# Mutating a nanobody against a YybH family protein

The target is a YybH family protein from Bacilli: MSNKYKNLDILEDYIMRINTHDFKQVNEILTKKSLFIFTDQICSTPNEIQNYFENAWIEIRDEVYAANEVRLLFEDNHTKVYTYIYEYSGYDCNDQYVKGKGKATNVFCKIDGSWKLVHEHLSSF

The starting binder is a nanobody of 114 residues: QVQLVESGGGLVQVGGSLRLSCVVSGSNFEYSVVGWYRQAPGKRREMVADIRPSGKTSYAGSVKGRFTISRDNAKKTSYLQMNNVKPEDTGVYYCRLVVALVYWGQGTQVTVSS

Predicted structure:
Amino acid sequence: MSNKYKNLDILEDYIMRINTHDFKQVNEILTKKSLFIFTDQICSTPNEIQNYFENAWIEIRDEVYAANEVRLLFEDNHTKVYTYIYEYSGYDCNDQYVKGKGKATNVFCKIDGSWKLVHEHLSSF
Amino acid sequence: QVQLVESGGGLVQVGGSLRLSCVVSGSNFEYSVVGWYRQAPGKRREMVADIRPSGKTSYAGSVKGRFTISRDNAKKTSYLQMNNVKPEDTGVYYCRLVVALVYWGQGTQVTVSS
């Protein structure tokens, strides 16, 4: 991870990795059993997760993803659970500004000394 | 940790100009989307303009051609140049920063008078 991301909380680190638009960066903090429940499909394999992120970055150019109204629901030495309002903005294929939001839950676990995102659940309003 | 401080608000006559500033501390400013939003009395907060890390800008239709958003990464500052102001531009102007989390400033009042 570059010098620009050091000392970030794991949620911030995750979102910064999303905004690189390089799945390799996101994959560094996933496990083989990480489960994503997106608003329109469930992705339970690394390939499904990769395809979902990469298709989203193609559909929305220059996408910026963000967390708003963050709540840390639970924390101990090995687990963090967040809820937040996710927001995204960017440009469609006609270069028109687009944006959206929804609700998110993230579960992070510390595995072998490293924080990993084990679950993401998104829902619409 | 992250702080956004707006300044430059005040009273301006119809047709006049005003420049707002938003100084950011405690963040990775160069990777942020910076936005300006405004809230008039009795209305919802609305987007006025934003500027992406690439320098690409977007404007609300009501201000296009009159307002210009810019950024200076070295100074961690965004500017909103307001030209040819109208009474409907009156409101509290907020700076919004998006890096990973969403941050807001406390706002600066702009009042347009005849």

Residues are numbered sequentially along each chain, not by an antibody scheme. All structures and outcomes here are computed, not measured.

The site spans target helices bearing Lys4, Glu12, Ile15 and Met16, a strand from Val64 to Asn68, and further strands bearing Glu87, Ser89, Tyr91 and Tyr97. At the start, the binder's CDR3 loop lies against the helices and pairs its backbone with target Ala67. CDR2 faces the two tyrosines, while CDR1 touches target Lys4 and Val64.

## CDR3 and the target's glutamates

Round 1 makes Y103F, after which the target is predicted to be bound less well than by the starting design. Binder Tyr103 only grazes target Glu12, and phenylalanine keeps no steady contact. The missing hydroxyl may matter beside that carboxylate, although the original contact is slight. A new salt bridge between binder Arg52 and target Asp62 does not make up the difference, and Tyr103 stays.

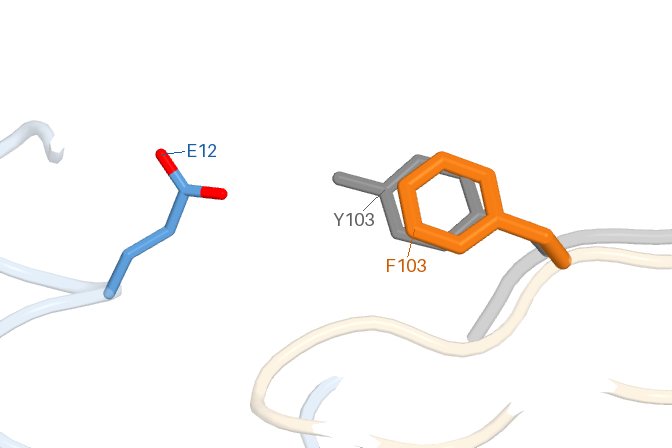
Y103F beside target Glu12, with the old side chain in gray, the new one in orange and the target in blue. Only one of the repeated predictions is pictured each time, with dashes for its possible hydrogen bonds; the description keeps to bonds found in a majority of the models.

In round 2, the R96S substitution greatly reduces predicted affinity. Binder Arg96 forms a salt bridge with target Glu87, and with serine there the binder cannot be placed reliably. Serine is short and uncharged, so it probably removes an anchor for CDR3. The starting design remains the current lead.

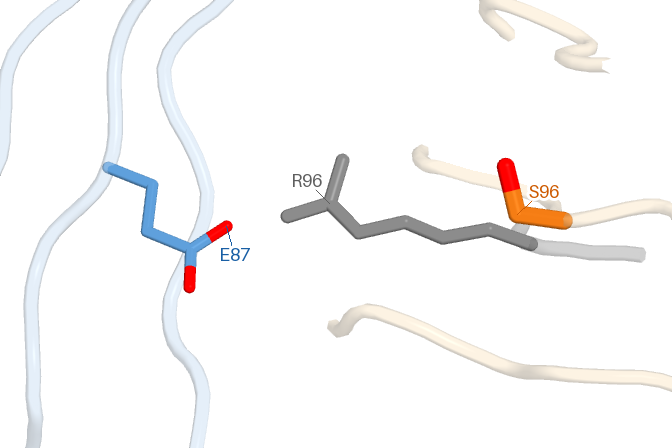
R96S and target Glu87.

## CDR2 and CDR3 along the strands

Round 3 pairs S58N with V102I, and the variant is predicted to bind more strongly than the current lead. In CDR2, Asn58 keeps serine's hydrogen bond to target Tyr91 and its packing on Tyr97, and adds packing on Tyr91. In CDR3, Val102 rests on target Asn68, whereas the larger isoleucine also reaches Ala66 and Glu87, though without the backbone bond to Ala67 in this model.

Binder Arg52 also trades its hydrogen bond to target Tyr91 for one to the Ser89 backbone and a salt bridge with Asp62. Fuller packing is a plausible cause of the gain, but neither mutation can be credited alone. Both carry forward.

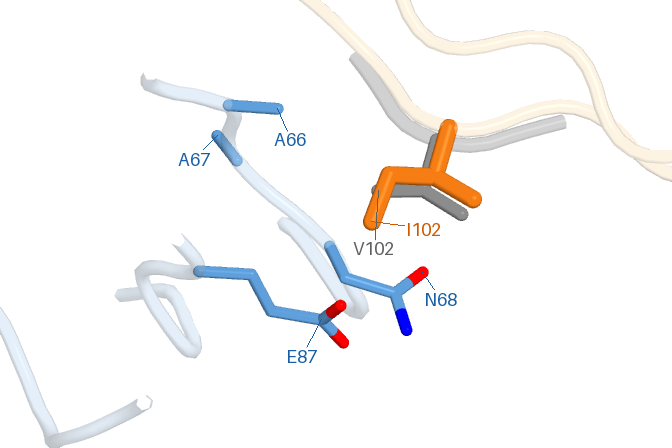
V102I among target Ala66, Ala67, Asn68 and Glu87.

In round 4, the computed effect of N58A on binding is detrimental. Alanine cannot offer asparagine's hydrogen bond to target Tyr91, and it scarcely reaches either that ring or Tyr97. Binder Arg52 loses both of its newly gained interactions too. Position 58 appears to need some reach and a polar tip, and Asn58 is kept.

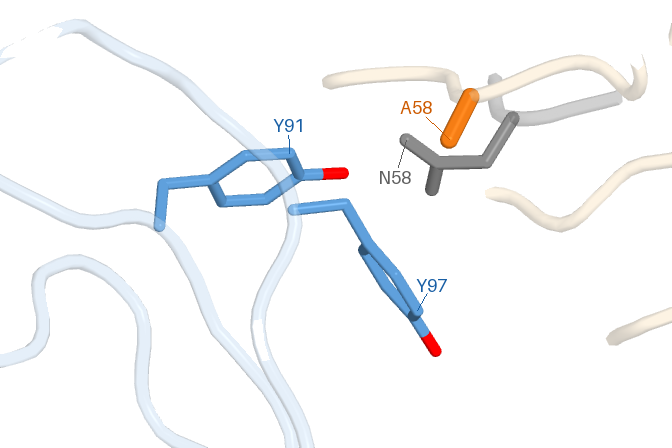
N58A next to target Tyr91 and Tyr97.

## CDR3 against the helices

Introduced in round 5, V99F is a predicted improvement for binding. Binder Val99 touches target Met16 and makes a backbone hydrogen bond to Asn19. Phenylalanine gives up that bond but lies against both Met16 and Tyr5 of the target, probably covering more nonpolar surface. Elsewhere, binder Tyr37 in the framework gains a hydrogen bond to target Lys99, and binder Asp50 settles against target Tyr97. This variant becomes the current lead.

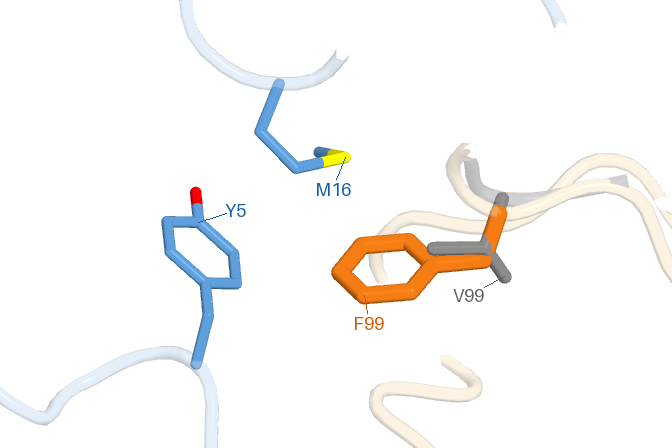
V99F with target Tyr5 and Met16.

## The surface around target Val64

Round 6 combines D50N, R52P and S54Y in CDR2 with V98I in CDR3. Modelled with the target, the variant is a far weaker binder, and no dependable pose emerges. In the current lead, Asp50 hydrogen-bonds to target Tyr97, while Arg52 engages target Asp62, Ser89, Tyr91 and Tyr97. Binder Ser54 and Val98 make only marginal contact. Proline can replace none of arginine's side-chain bonds and restricts the backbone, making it a likely suspect, but the four changes cannot be separated. All are dropped.

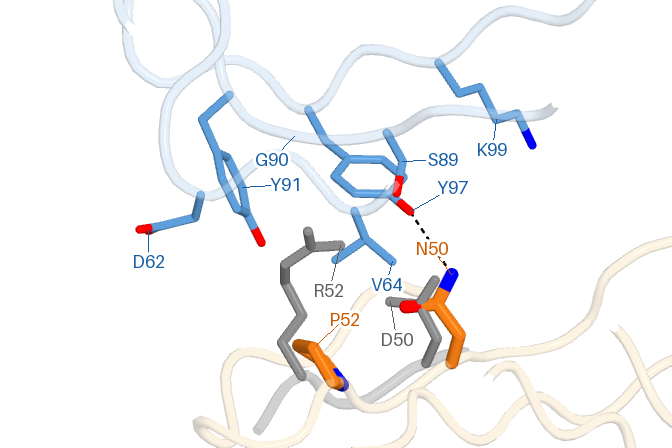
R52P and D50N facing target Asp62, Ser89, Tyr91, Tyr97 and Lys99.

Following V98T in round 7, the target is expected to be bound less well than by the current lead. Valine and threonine are similar in shape, and both just brush target Val64 and Ala66, so local contacts do not explain the result. The losses lie elsewhere: binder Tyr31 leaves target Lys4, and binder Tyr37 and Arg52 lose their hydrogen bonds to target Lys99 and Tyr97, respectively. Val98 may help position the loops, and it stays.

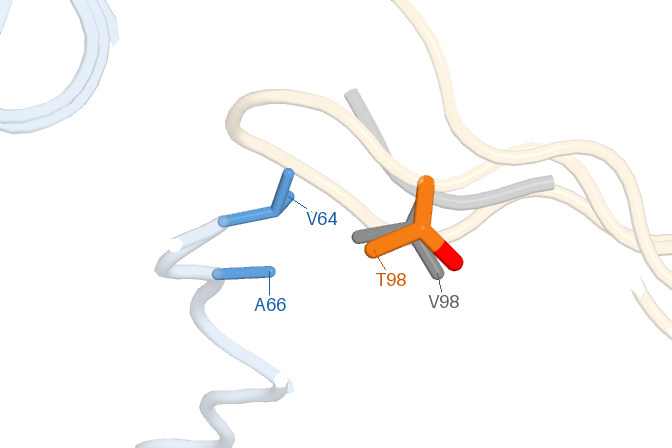
V98T near target Val64 and Ala66.

In round 8, the Y31H and V98R substitutions sharply reduce predicted affinity. Arg98 makes more contact than valine, lying on target Val64 and Ala66 and hydrogen-bonding to Ser89 and the Val64 backbone. In CDR1, however, His31 loses tyrosine's hold on target Lys4 and Tyr5. Binder Asp50 and Arg52 each lose a contact with target Tyr97, and binder Tyr37 lets go of target Lys99. Accommodating a long arginine may disturb its surroundings, though the histidine could also be responsible. Neither is kept.

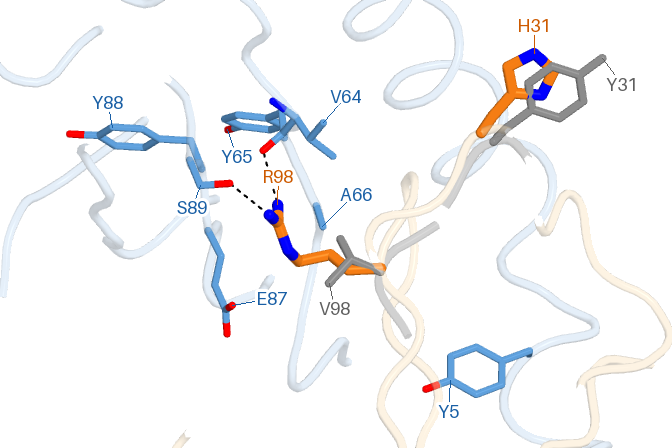
V98R and Y31H with target Tyr5, Val64, Ala66, Glu87 and Ser89.

## CDR1 and its neighbouring loops

Round 9 assesses N28V, V33T, N58S and F99S together, and the variant is predicted to bind far less strongly than the current lead. In CDR1, Val28 loses asparagine's contact with target Tyr5, and Thr33 only skims target Val64, where valine packed. Binder Ser58 keeps the hydrogen bond to target Tyr91 but packs on neither tyrosine. Binder Ser99 no longer covers target Tyr5 and Met16. The combined loss of packing probably explains the drop, and the current lead stands.

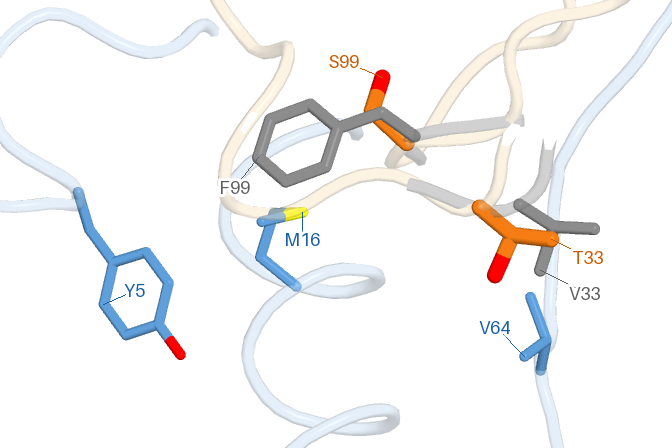
F99S and V33T with target Tyr5, Met16 and Val64.

In round 10, the computed effect of V33L, D50N, F99L and Y103R is severely detrimental. In the current lead, Val33 rests on target Val64, Asp50 bonds to target Tyr97, Phe99 covers target Tyr5 and Met16, and Tyr103 now bonds to target Glu12. The variant alters shape or charge at all four points and has no reliable pose, so its contacts cannot show which change matters. It is set aside.

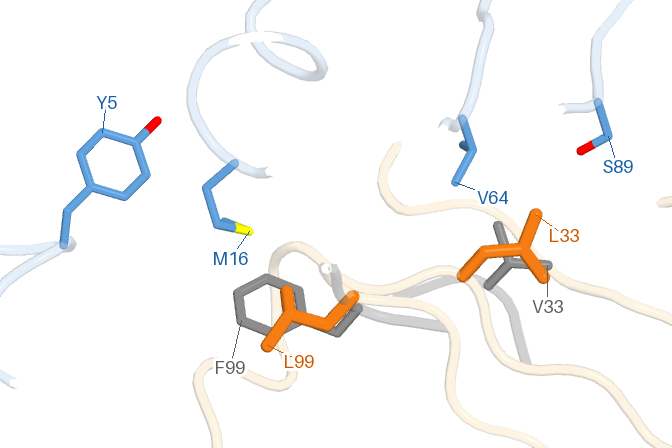
F99L and V33L with target Tyr5, Met16, Val64 and Ser89.

Introduced together in round 11, Y31E, V33I, K56V and F99L are a predicted improvement for binding. Binder Glu31 replaces aromatic packing on target Lys4 and Tyr5 with a salt bridge to Lys4, and binder Ile33 preserves the contact with target Val64. In CDR2, Val56 gives up lysine's salt bridge to target Asp95 and most of its contact with Tyr91, but also removes a positive charge close to target Arg61.

Binder Leu99 loses phenylalanine's packing and merely grazes target Tyr65 and Ala66, while binder Leu101 comes off target Ala67. Better charge matching may outweigh the lost packing, though this round isolates no single mutation. All four enter the current lead.

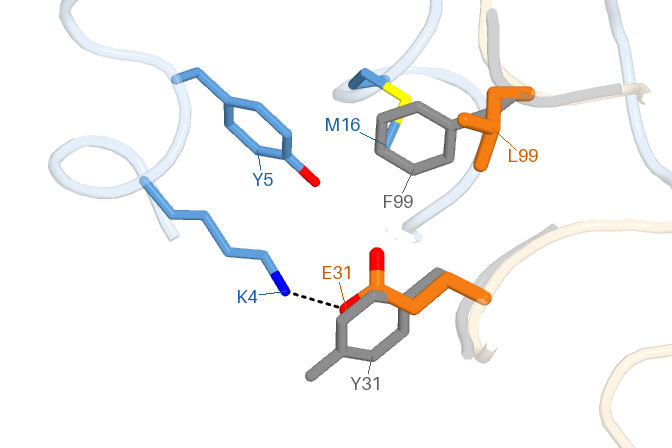
Y31E and F99L with target Lys4, Tyr5 and Met16.

## The charged patch near the target's N-terminus

The L101R variant of round 12, modelled in complex, binds about as well as the current lead. In CDR3, Leu101 leans on target Glu12. Arginine keeps that contact, reaches target Val70 and forms salt bridges with Asp9 and Glu12. The cost of stripping water from these charges and ordering a flexible side chain may cancel the benefit. Leu101 stays.

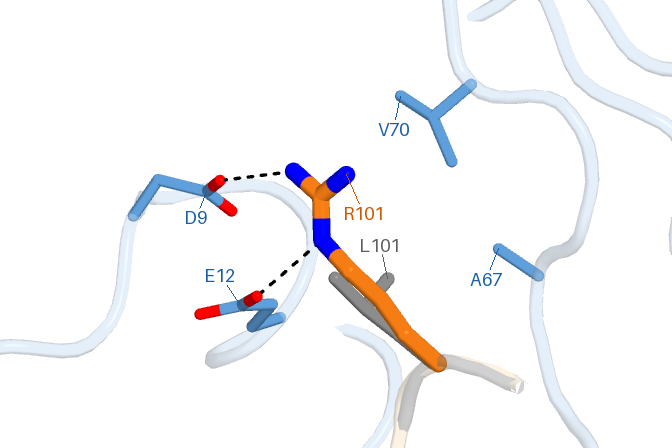
L101R among target Asp9, Glu12, Ala67 and Val70.

Following E31Y and L101R in round 13, the target is predicted to be bound far less well than by the current lead. Arg101 again pairs with target Asp9 and Glu12. Tyr31 exchanges the salt bridge for packing on target Lys4 and Tyr5, and binder Ser27 and Asn28 gain contacts nearby. Across the interface, binder Tyr37 loses its bond to target Lys99, and binder Asp50 parts from target Tyr97.

Since L101R alone is about neutral, the loss points to E31Y, at least alongside Arg101. Tyrosine may draw CDR1 inward at the expense of the opposite edge. Neither mutation is adopted.

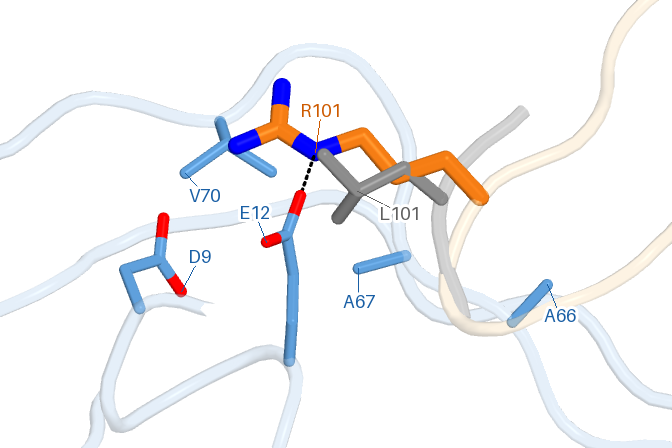
L101R with target Asp9, Glu12, Ala66, Ala67 and Val70.

## CDR2 and the target's Asp62 loop

In round 14, the R52F and A100S substitutions greatly reduce predicted affinity. Phe52 lies against target His21, Asp62 and Val64, but cannot reproduce arginine's salt bridge to Asp62 or its hydrogen bonds to Ser89 and Tyr97. In CDR3, Ser100 keeps the backbone bond to target Ala67 but loses alanine's contact with Met16. Either the lost polar network or a hydroxyl on a nonpolar patch could contribute. The current lead is unchanged.

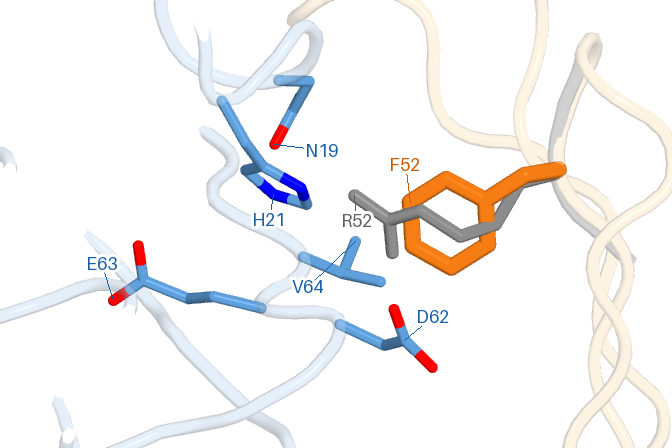
R52F near target His21, Asp62, Glu63 and Val64, with the old binder laid onto the new pose.

Round 15 assesses R52F with N58R, and the variant is expected to bind far less strongly than the current lead. Phe52 again sits near target His21 and Val64. Arg58 loses asparagine's hydrogen bond to target Tyr91 and takes over some of binder Arg52's bonds, to target Ser89 and the Asp62 backbone, without the salt bridge. The pose shifts, and binder Asp50 leaves target Tyr97. An arginine at 58 apparently cannot stand in for one at 52, and the pair is discarded.

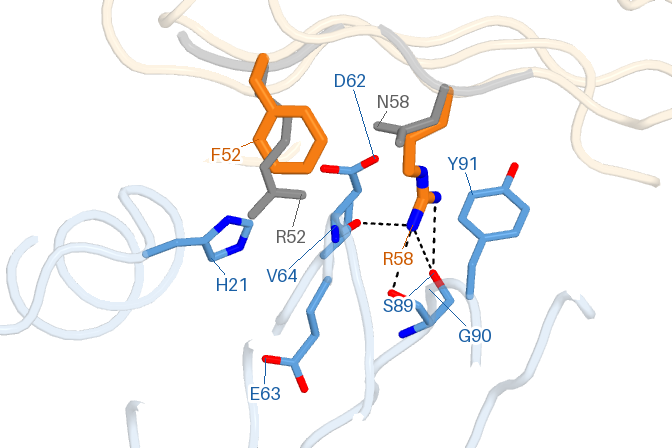
R52F and N58R near target His21, Asp62, Val64, Ser89 and Tyr91, with the old binder laid onto the new pose.

## The CDR3 backbone

In round 16, the computed effect of L99I with L101P is strongly detrimental. Binder Leu99 lightly touches target Tyr65 and Ala66, and binder Leu101 rests on target Glu12; the variant has no trustworthy pose. These positions flank binder Ala100, whose backbone bonds to target Ala67. Proline and a beta-branched isoleucine could each distort that pairing, and neither is retained.

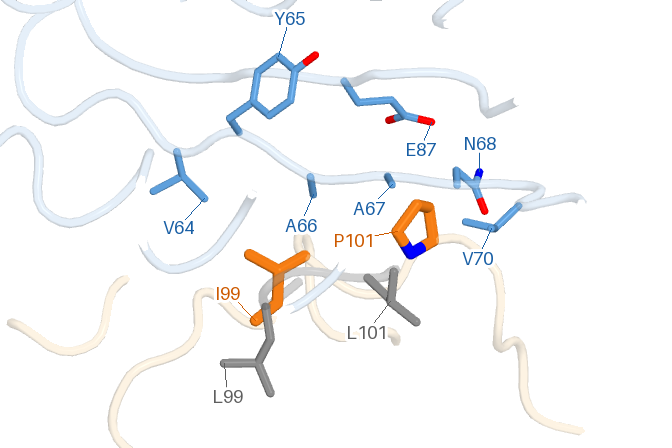
L99I and L101P beside target Val64 to Asn68, Val70 and Glu87, with the variant laid onto the earlier design's pose.

## What the target wants

The best design is the lead from round 11, predicted to bind far better than the start. It carries Y31E, V33I, K56V, S58N, V99L and V102I.

Its sequence is: QVQLVESGGGLVQVGGSLRLSCVVSGSNFEESIVGWYRQAPGKRREMVADIRPSGVTNYAGSVKGRFTISRDNAKKTSYLQMNNVKPEDTGVYYCRLVLALIYWGQGTQVTVSS

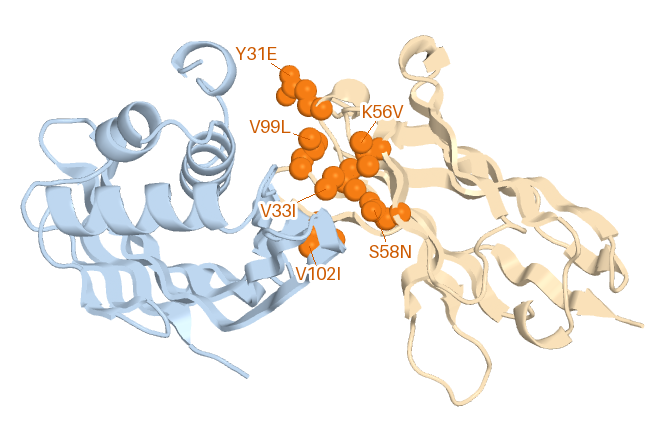
The final complex, with the target in pale blue, the binder in pale orange and side chains that differ from the start as orange spheres.

The predictions favor a CDR3 that pairs its backbone with target Ala67 through binder positions 100 and 102. A small, nonpolar Ala100 fits against target Glu12, Ile15 and Met16, a bulkier Ile102 covers target Ala66, Asn68 and Glu87, and Arg96 supplies the positive charge for that glutamate.

In CDR2 they favor a polar network: Arg52 for target Asp62 and Ser89, Asn58 for target Tyr91, and Asp50 for target Tyr97 and Lys99, supported by framework Tyr37. In CDR1 they favor an acidic residue at 31 opposite target Lys4 and a branched, nonpolar one at 33 on target Val64. Binder Val98 and Tyr103 are best kept despite their sparse contacts.

The predictions disfavor removing the binder's arginine at 52 or 96, or trimming 58 to alanine. Prolines in the contacting loops also fare poorly, though they are tried only alongside other mutations. Added contacts are no guarantee of better predicted binding, especially when they come at the expense of the bonds to target Tyr97 and Lys99.